# Nanobody substitutions against a paired amphipathic helix protein

The target was a paired amphipathic helix protein from Medicago truncatula, possibly a single domain of it.

Target sequence: MKPQKMKRIYANRPVVDYEYVARYVMKVKTRFQHAGHVYSSFLDILQMYRQKEKNLDEVIREVAILFQGHDDLIHEFANFLPLRG

Starting nanobody, numbered sequentially along the chain: QVQLQESGGGLVQAGGSLRLSCAASGSISSIIFMGWYRQAPGKLRELVAAIGLLDFTSYADSVKGRFTISRDNAKNTVYLQMNSLKAEDTAVYYCNALDFTSSGEKQYWGQGTQVTVSS

The predicted pose of the binder on its target:
């Protein structure tokens, strides 16, 4: 059955190092520089995930709501999702 | 304000295993990326393994299948399990962390731990 190989994430995913992460997070900060609570909420969501107060599905949903109207930020966030192999 | 403390390095025979640990302490806001880099004499520092947002992991090709990075978020600690060690893995291993605050990001490096693989 099944399982098909889910290779797209490996083949098309950028190399994620500290510079890539820093650039993305700073892009969020800059995009919302005049609505700074958005950036702070983003960091809070990530911290709650680290503290196990939110699961991955909650994070994905809340980030999509938080960045509503900013599809580029939402699509780029997907590069940080764990592989679901 | 954030200190990274590596441990677990040492001398091991080829084919052996070591487990490195890196604990972050101090004024920690939101560490969302931690990684291991290594530098051998005469070489540039290179990424070995990283764990980032939402537990995404990344590995250098030279260590895939042999090294595993993991994280204990309650302890702000990252681990590098190193199996099937080779002489080419001999290097100083540095822990790296990226912490984000409302004012920006801060990057931290540990002092390094020596790993020596003898034949």

All structures and effects on binding described here were predicted by computer, not measured.

1. F56R, in the binder's CDR2, was predicted to be helpful, and the variant became the incumbent. Phe56 had rested against the target's Arg13, Val16 and Phe80. Arginine kept those contacts and added hydrogen bonds to the target backbone at Pro14 and Asn79. Its long stem can lie against nonpolar groups while its tip donates to carbonyls, which probably outweighed both the like charge of nearby Arg13 and a lost contact between binder Leu53 and target Leu46.

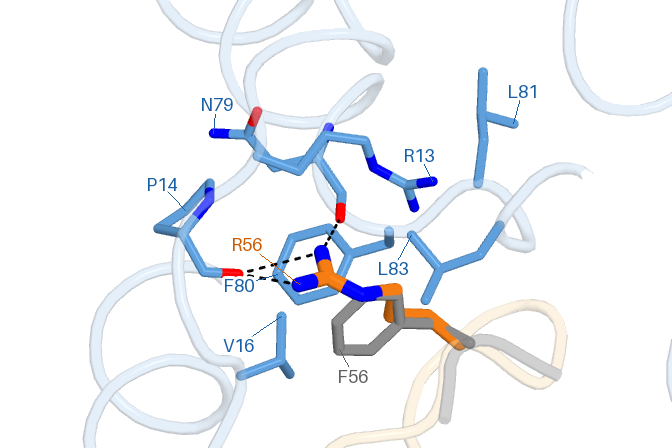
F56R near target Arg13, Pro14, Val16, Asn79 and Phe80, with the old side chain in gray, the new one in orange and target residues in blue. Here and below, any dashes link polar atoms that lie close in one sampled model; only those that persist from model to model count as bonds in the text.

2. F33R, in CDR1, was predicted to be harmful. The binder's Phe33 had covered the target's Asp17, Tyr18 and Val21, whereas arginine held only Tyr18 and formed no salt bridge with Asp17. In CDR2, Asp55 lost its hydrogen bond to target Tyr49, and Arg56 let go of target Pro14 and Phe80. A flat, nonpolar ring seems to suit this patch better than a flexible, charged chain.

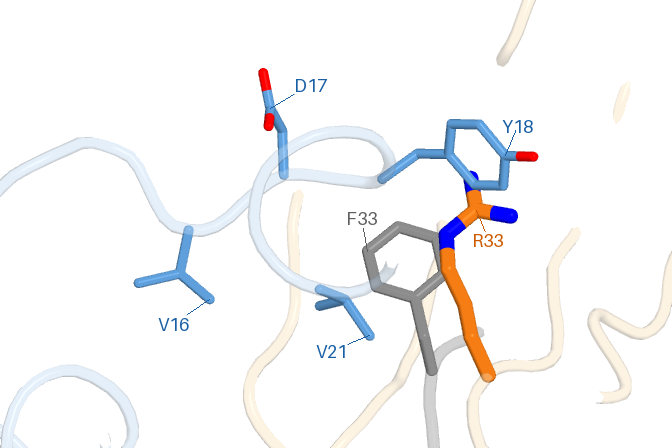
F33R beside target Val16, Asp17, Tyr18 and Val21.

3. The CDR2 substitution S58N came out as harmless in the prediction, though no improvement, so the incumbent stayed. Like serine, asparagine hydrogen-bonded to the backbone of target Val16. It also leaned against that residue, and binder Asp55 drew closer to target Tyr49, but the extra contact brought no evident benefit.

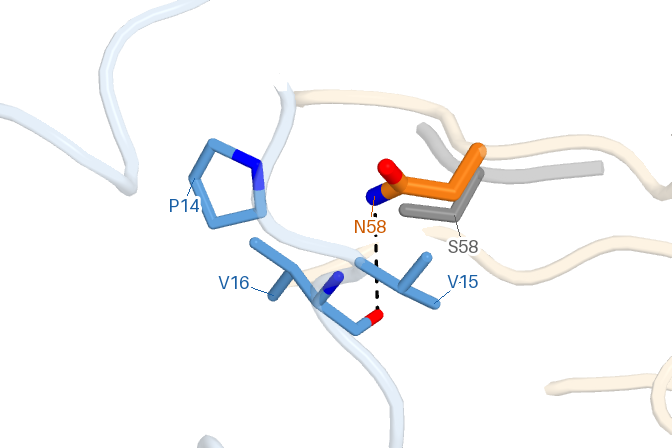
S58N with target Pro14, Val15 and Val16.

4. S102P, in CDR3, was predicted to be harmless and was not kept. Serine and proline alike only grazed the target's Lys29 and Tyr39. Proline restricts the backbone and removes a hydrogen-bond donor, but this peripheral part of the loop apparently tolerated both changes.

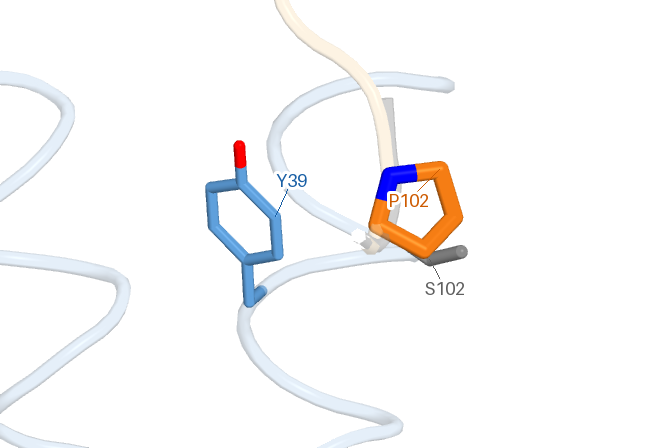
S102P near target Tyr39.

5. For L54W, in CDR2, the predicted effect was harmful. The binder's Leu54 had nestled among the target's Tyr49, Leu56, Phe77, Phe80 and Leu81. Tryptophan kept these neighbors, reached Val59 and Pro82, and hydrogen-bonded to the Phe80 backbone. Elsewhere, binder Leu53 regained target Leu46, but binder Phe33, Asp55 and Arg56 lost contacts with target Asp17, Tyr49 and Arg13, respectively. The large ring may have fitted this hydrophobic pocket only by shifting the surrounding loops.

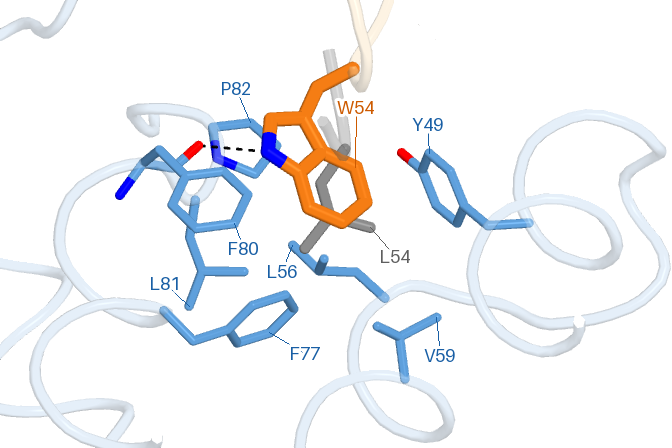
L54W among target Tyr49, Leu56, Val59, Phe77, Phe80, Leu81 and Pro82.

6. S29Y, in CDR1, was predicted to be harmless, with no gain over the incumbent. Serine had brushed the target's Gln47, and tyrosine extended that faint contact to Leu43 and Asp44. The ring never settled firmly against them, so it probably buried too little surface to matter.

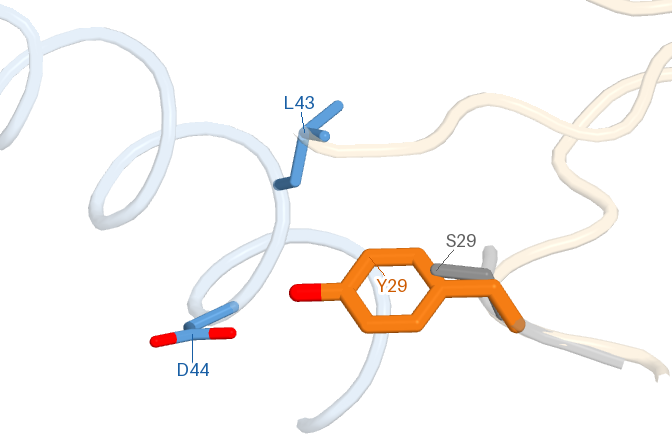
S29Y near target Leu43 and Asp44.

7. The prediction for S30A, also in CDR1, was neutral, and the incumbent was retained. Serine had no consistent partner on the target, and alanine merely skimmed Gln47, while binder Asp55 settled against target Tyr49. With the hydroxyl doing little at the interface in this design, there was presumably little to lose by removing it.

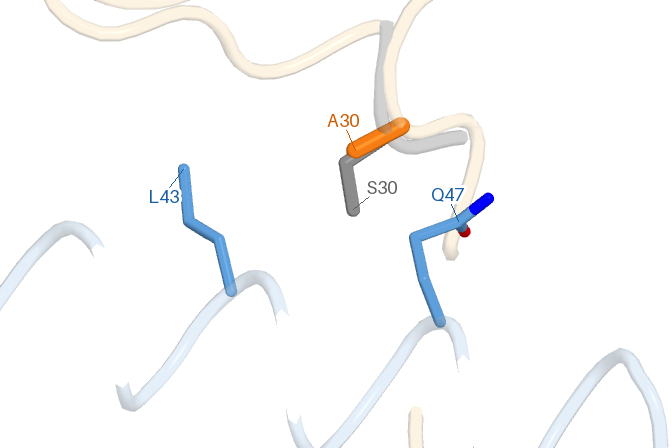
S30A near target Leu43 and Gln47.

8. S102H was predicted to be harmless but no better than the incumbent. In place of serine's glancing contacts with target Lys29 and Tyr39, histidine lay against target Ser40 and hydrogen-bonded to it. A bond at the edge of an interface competes with water, which may explain why histidine, like proline at this CDR3 position, made no difference.

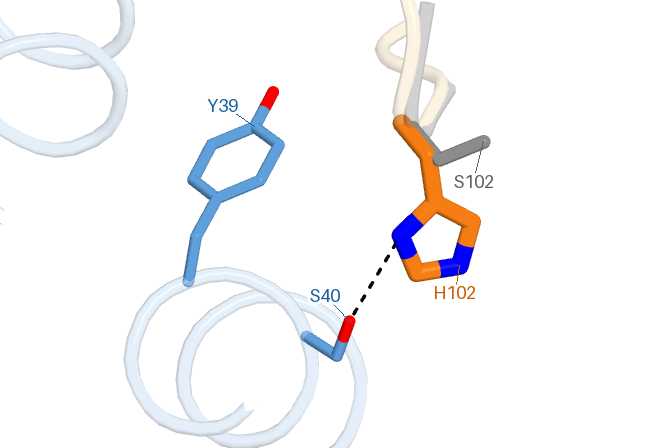
S102H beside target Tyr39 and Ser40.

9. D55L, in CDR2, was predicted to do harm. Leucine could not replace aspartate's hydrogen bond to target Tyr49, and it only grazed Tyr49 and Pro82. Its binder neighbor Leu53 traded target Phe80 for Leu46 and Tyr49, while the backbone hydrogen bond to target Arg50 moved from binder Ile31 to Ser29. The cost may have come from this wider rearrangement, or from leaving a greasy side chain with little to cover.

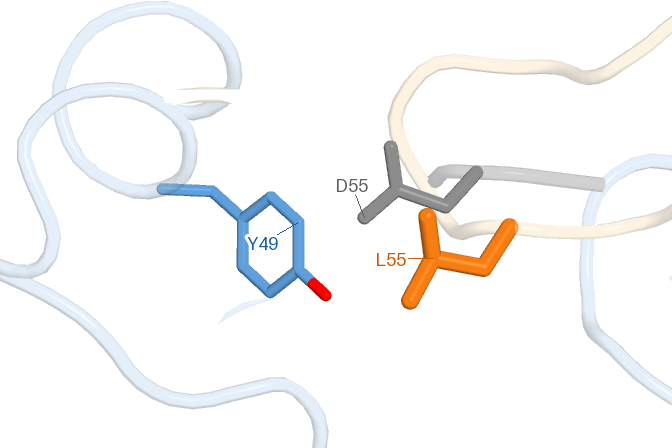
D55L beside target Tyr49.

10. With S103L, in CDR3, the predicted result was no change, and the incumbent stood. Serine had made only a faint contact with the target's Lys29, and leucine did the same. A larger nonpolar side chain helps when it finds a matching surface, and none appeared to be within reach.

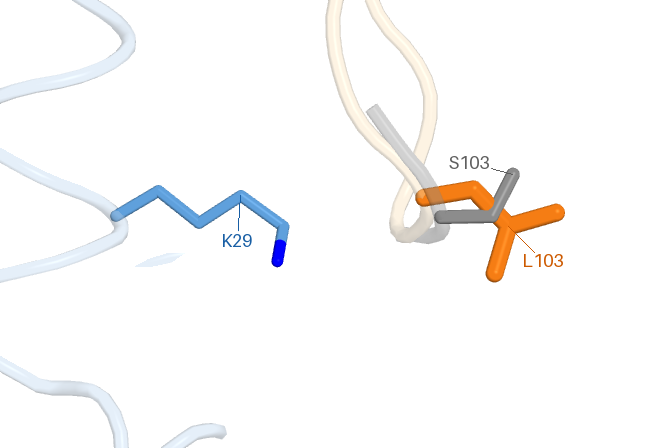
S103L near target Lys29.

11. S58T was predicted to be harmless and was left behind. Threonine lost the hydrogen bond that the binder's serine had made to the backbone of target Val16, keeping only light contact with Val15 and Val16. Since asparagine had preserved that bond with the same outcome, it probably contributed little.

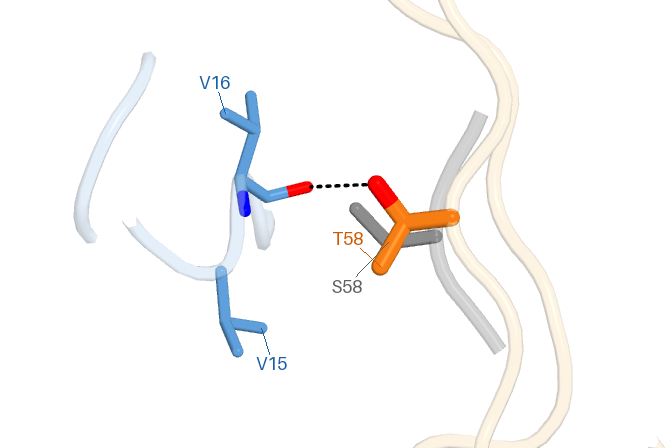
S58T near target Val15 and Val16.

12. I32P, in CDR1, also left predicted binding about level, so the incumbent remained. Isoleucine had rested on the target's Val21 and Leu46, while proline made no lasting contact at all. Losing those hydrophobic contacts at no apparent cost suggested that isoleucine added little, although a stiffer loop could have offset the loss.

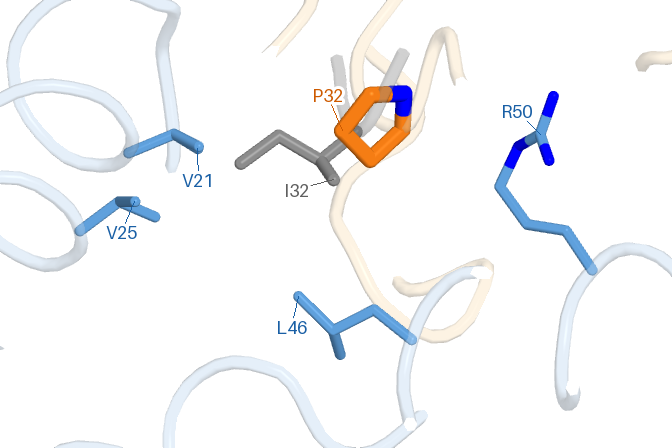
I32P with target Val21, Val25, Leu46 and Arg50.

13. I31E, next door in CDR1, was predicted to be harmless without displacing the incumbent. The binder's residue 31 hydrogen-bonded to target Arg50 through its backbone, which glutamate did just as isoleucine had. The new carboxylate formed no salt bridge with Arg50, so being close to a positive charge was apparently not enough.

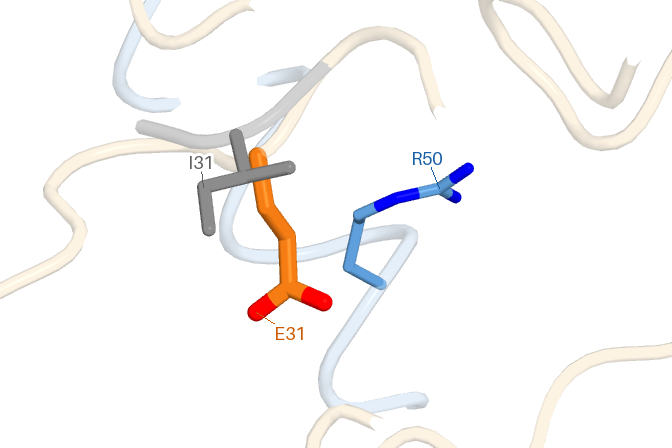
I31E beside target Arg50.

14. L98Y, in CDR3, was predicted to be harmful. Leucine had fitted against Tyr18, Val21 and Ala22 on a target helix. Tyrosine kept Tyr18 and Ala22 but lost Val21, and renewed contact between binder Leu53 and target Leu46 did not make up for it. A compact, branched side chain probably follows this helical surface better than a long, rigid ring with a polar tip.

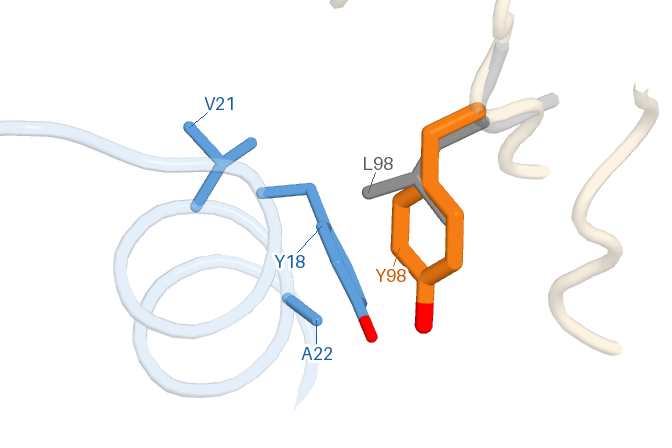
L98Y against target Tyr18, Val21 and Ala22.

15. L54R, in CDR2, was predicted to be very harmful. The variant could not be placed reliably on the target, so its contacts were unknown. The leucine it replaced had been enclosed by the target's Tyr49, Leu56, Phe77, Phe80 and Leu81, where burying a charge would likely be costly. Together with the smaller setback from tryptophan, this suggested a pocket that favors a nonpolar side chain of modest size.

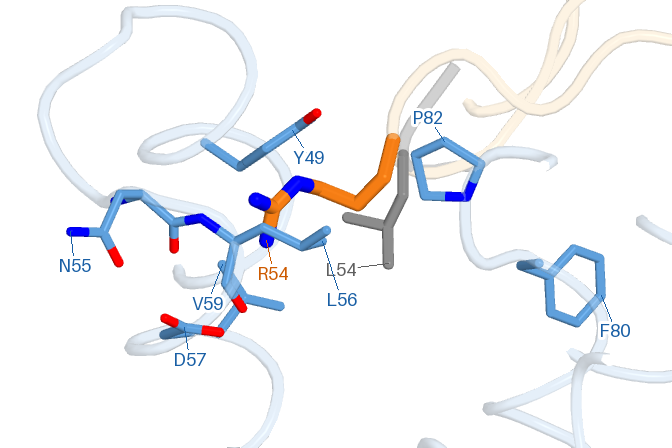
L54R, with the variant laid onto the incumbent's pose, among target Tyr49, Leu56, Val59, Phe80 and Pro82.

16. I32D, in CDR1, was predicted to be very helpful, and the variant became the incumbent. Aspartate gave up isoleucine's contact with target Val21, stayed against Leu46 and formed a salt bridge with Arg50. Binder Leu53 also gained contact with target Tyr24 and Leu46. Because replacing isoleucine with proline had been neutral, the gain probably came from the charge pair, perhaps aided by the better seating of Leu53. Binder Asp55 lost its hydrogen bond to target Tyr49, so that bond was apparently dispensable here.

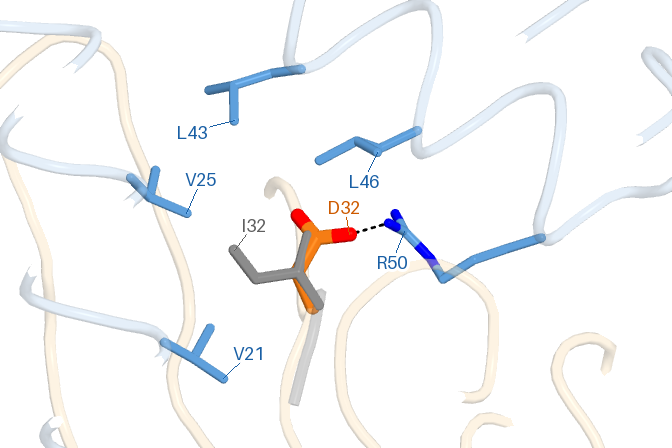
I32D with target Val21, Val25, Leu43, Leu46 and Arg50.

The best design overall was I32D/F56R, which had a confidently modelled interface and was predicted to bind far better than the starting nanobody.

Final sequence: QVQLQESGGGLVQAGGSLRLSCAASGSISSIDFMGWYRQAPGKLRELVAAIGLLDRTSYADSVKGRFTISRDNAKNTVYLQMNSLKAEDTAVYYCNALDFTSSGEKQYWGQGTQVTVSS

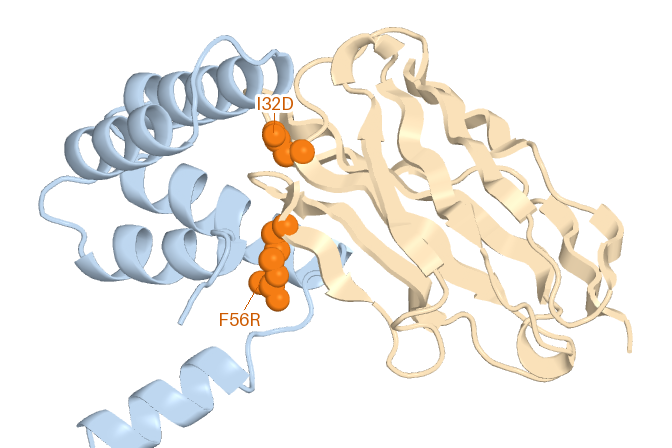
The whole final complex, with the target in pale blue, the binder in pale orange and the side chains changed by I32D/F56R as orange spheres.

Against this target, the predictions favored a well-fitted hydrophobic center with precisely placed charges around it. On the binder, that meant leucine at 54 for the pocket lined by target Tyr49, Leu56 and Phe77, with phenylalanine at 33 and leucine at 98 against target Tyr18 and Val21. Binder Leu53 and Phe100 covered more of the nonpolar helical surface, including target Val21 and Val25, although neither was varied.

The favored charges had specific partners. Aspartate at binder position 32 paired with target Arg50, and arginine at 56 reached the target backbone at Pro14 and Asn79. Glutamate at 31, which found no such partner, gained nothing, and the substitutions tried at binder positions 29, 30, 58, 102 and 103 were similarly neutral.

The predictions argued most strongly against arginine at binder position 54, and also against arginine at 33, bulky aromatics at 54 or 98, and leucine in place of Asp55. Extra contacts alone were a poor guide: the favored side chains matched their patch of the target in both size and chemistry.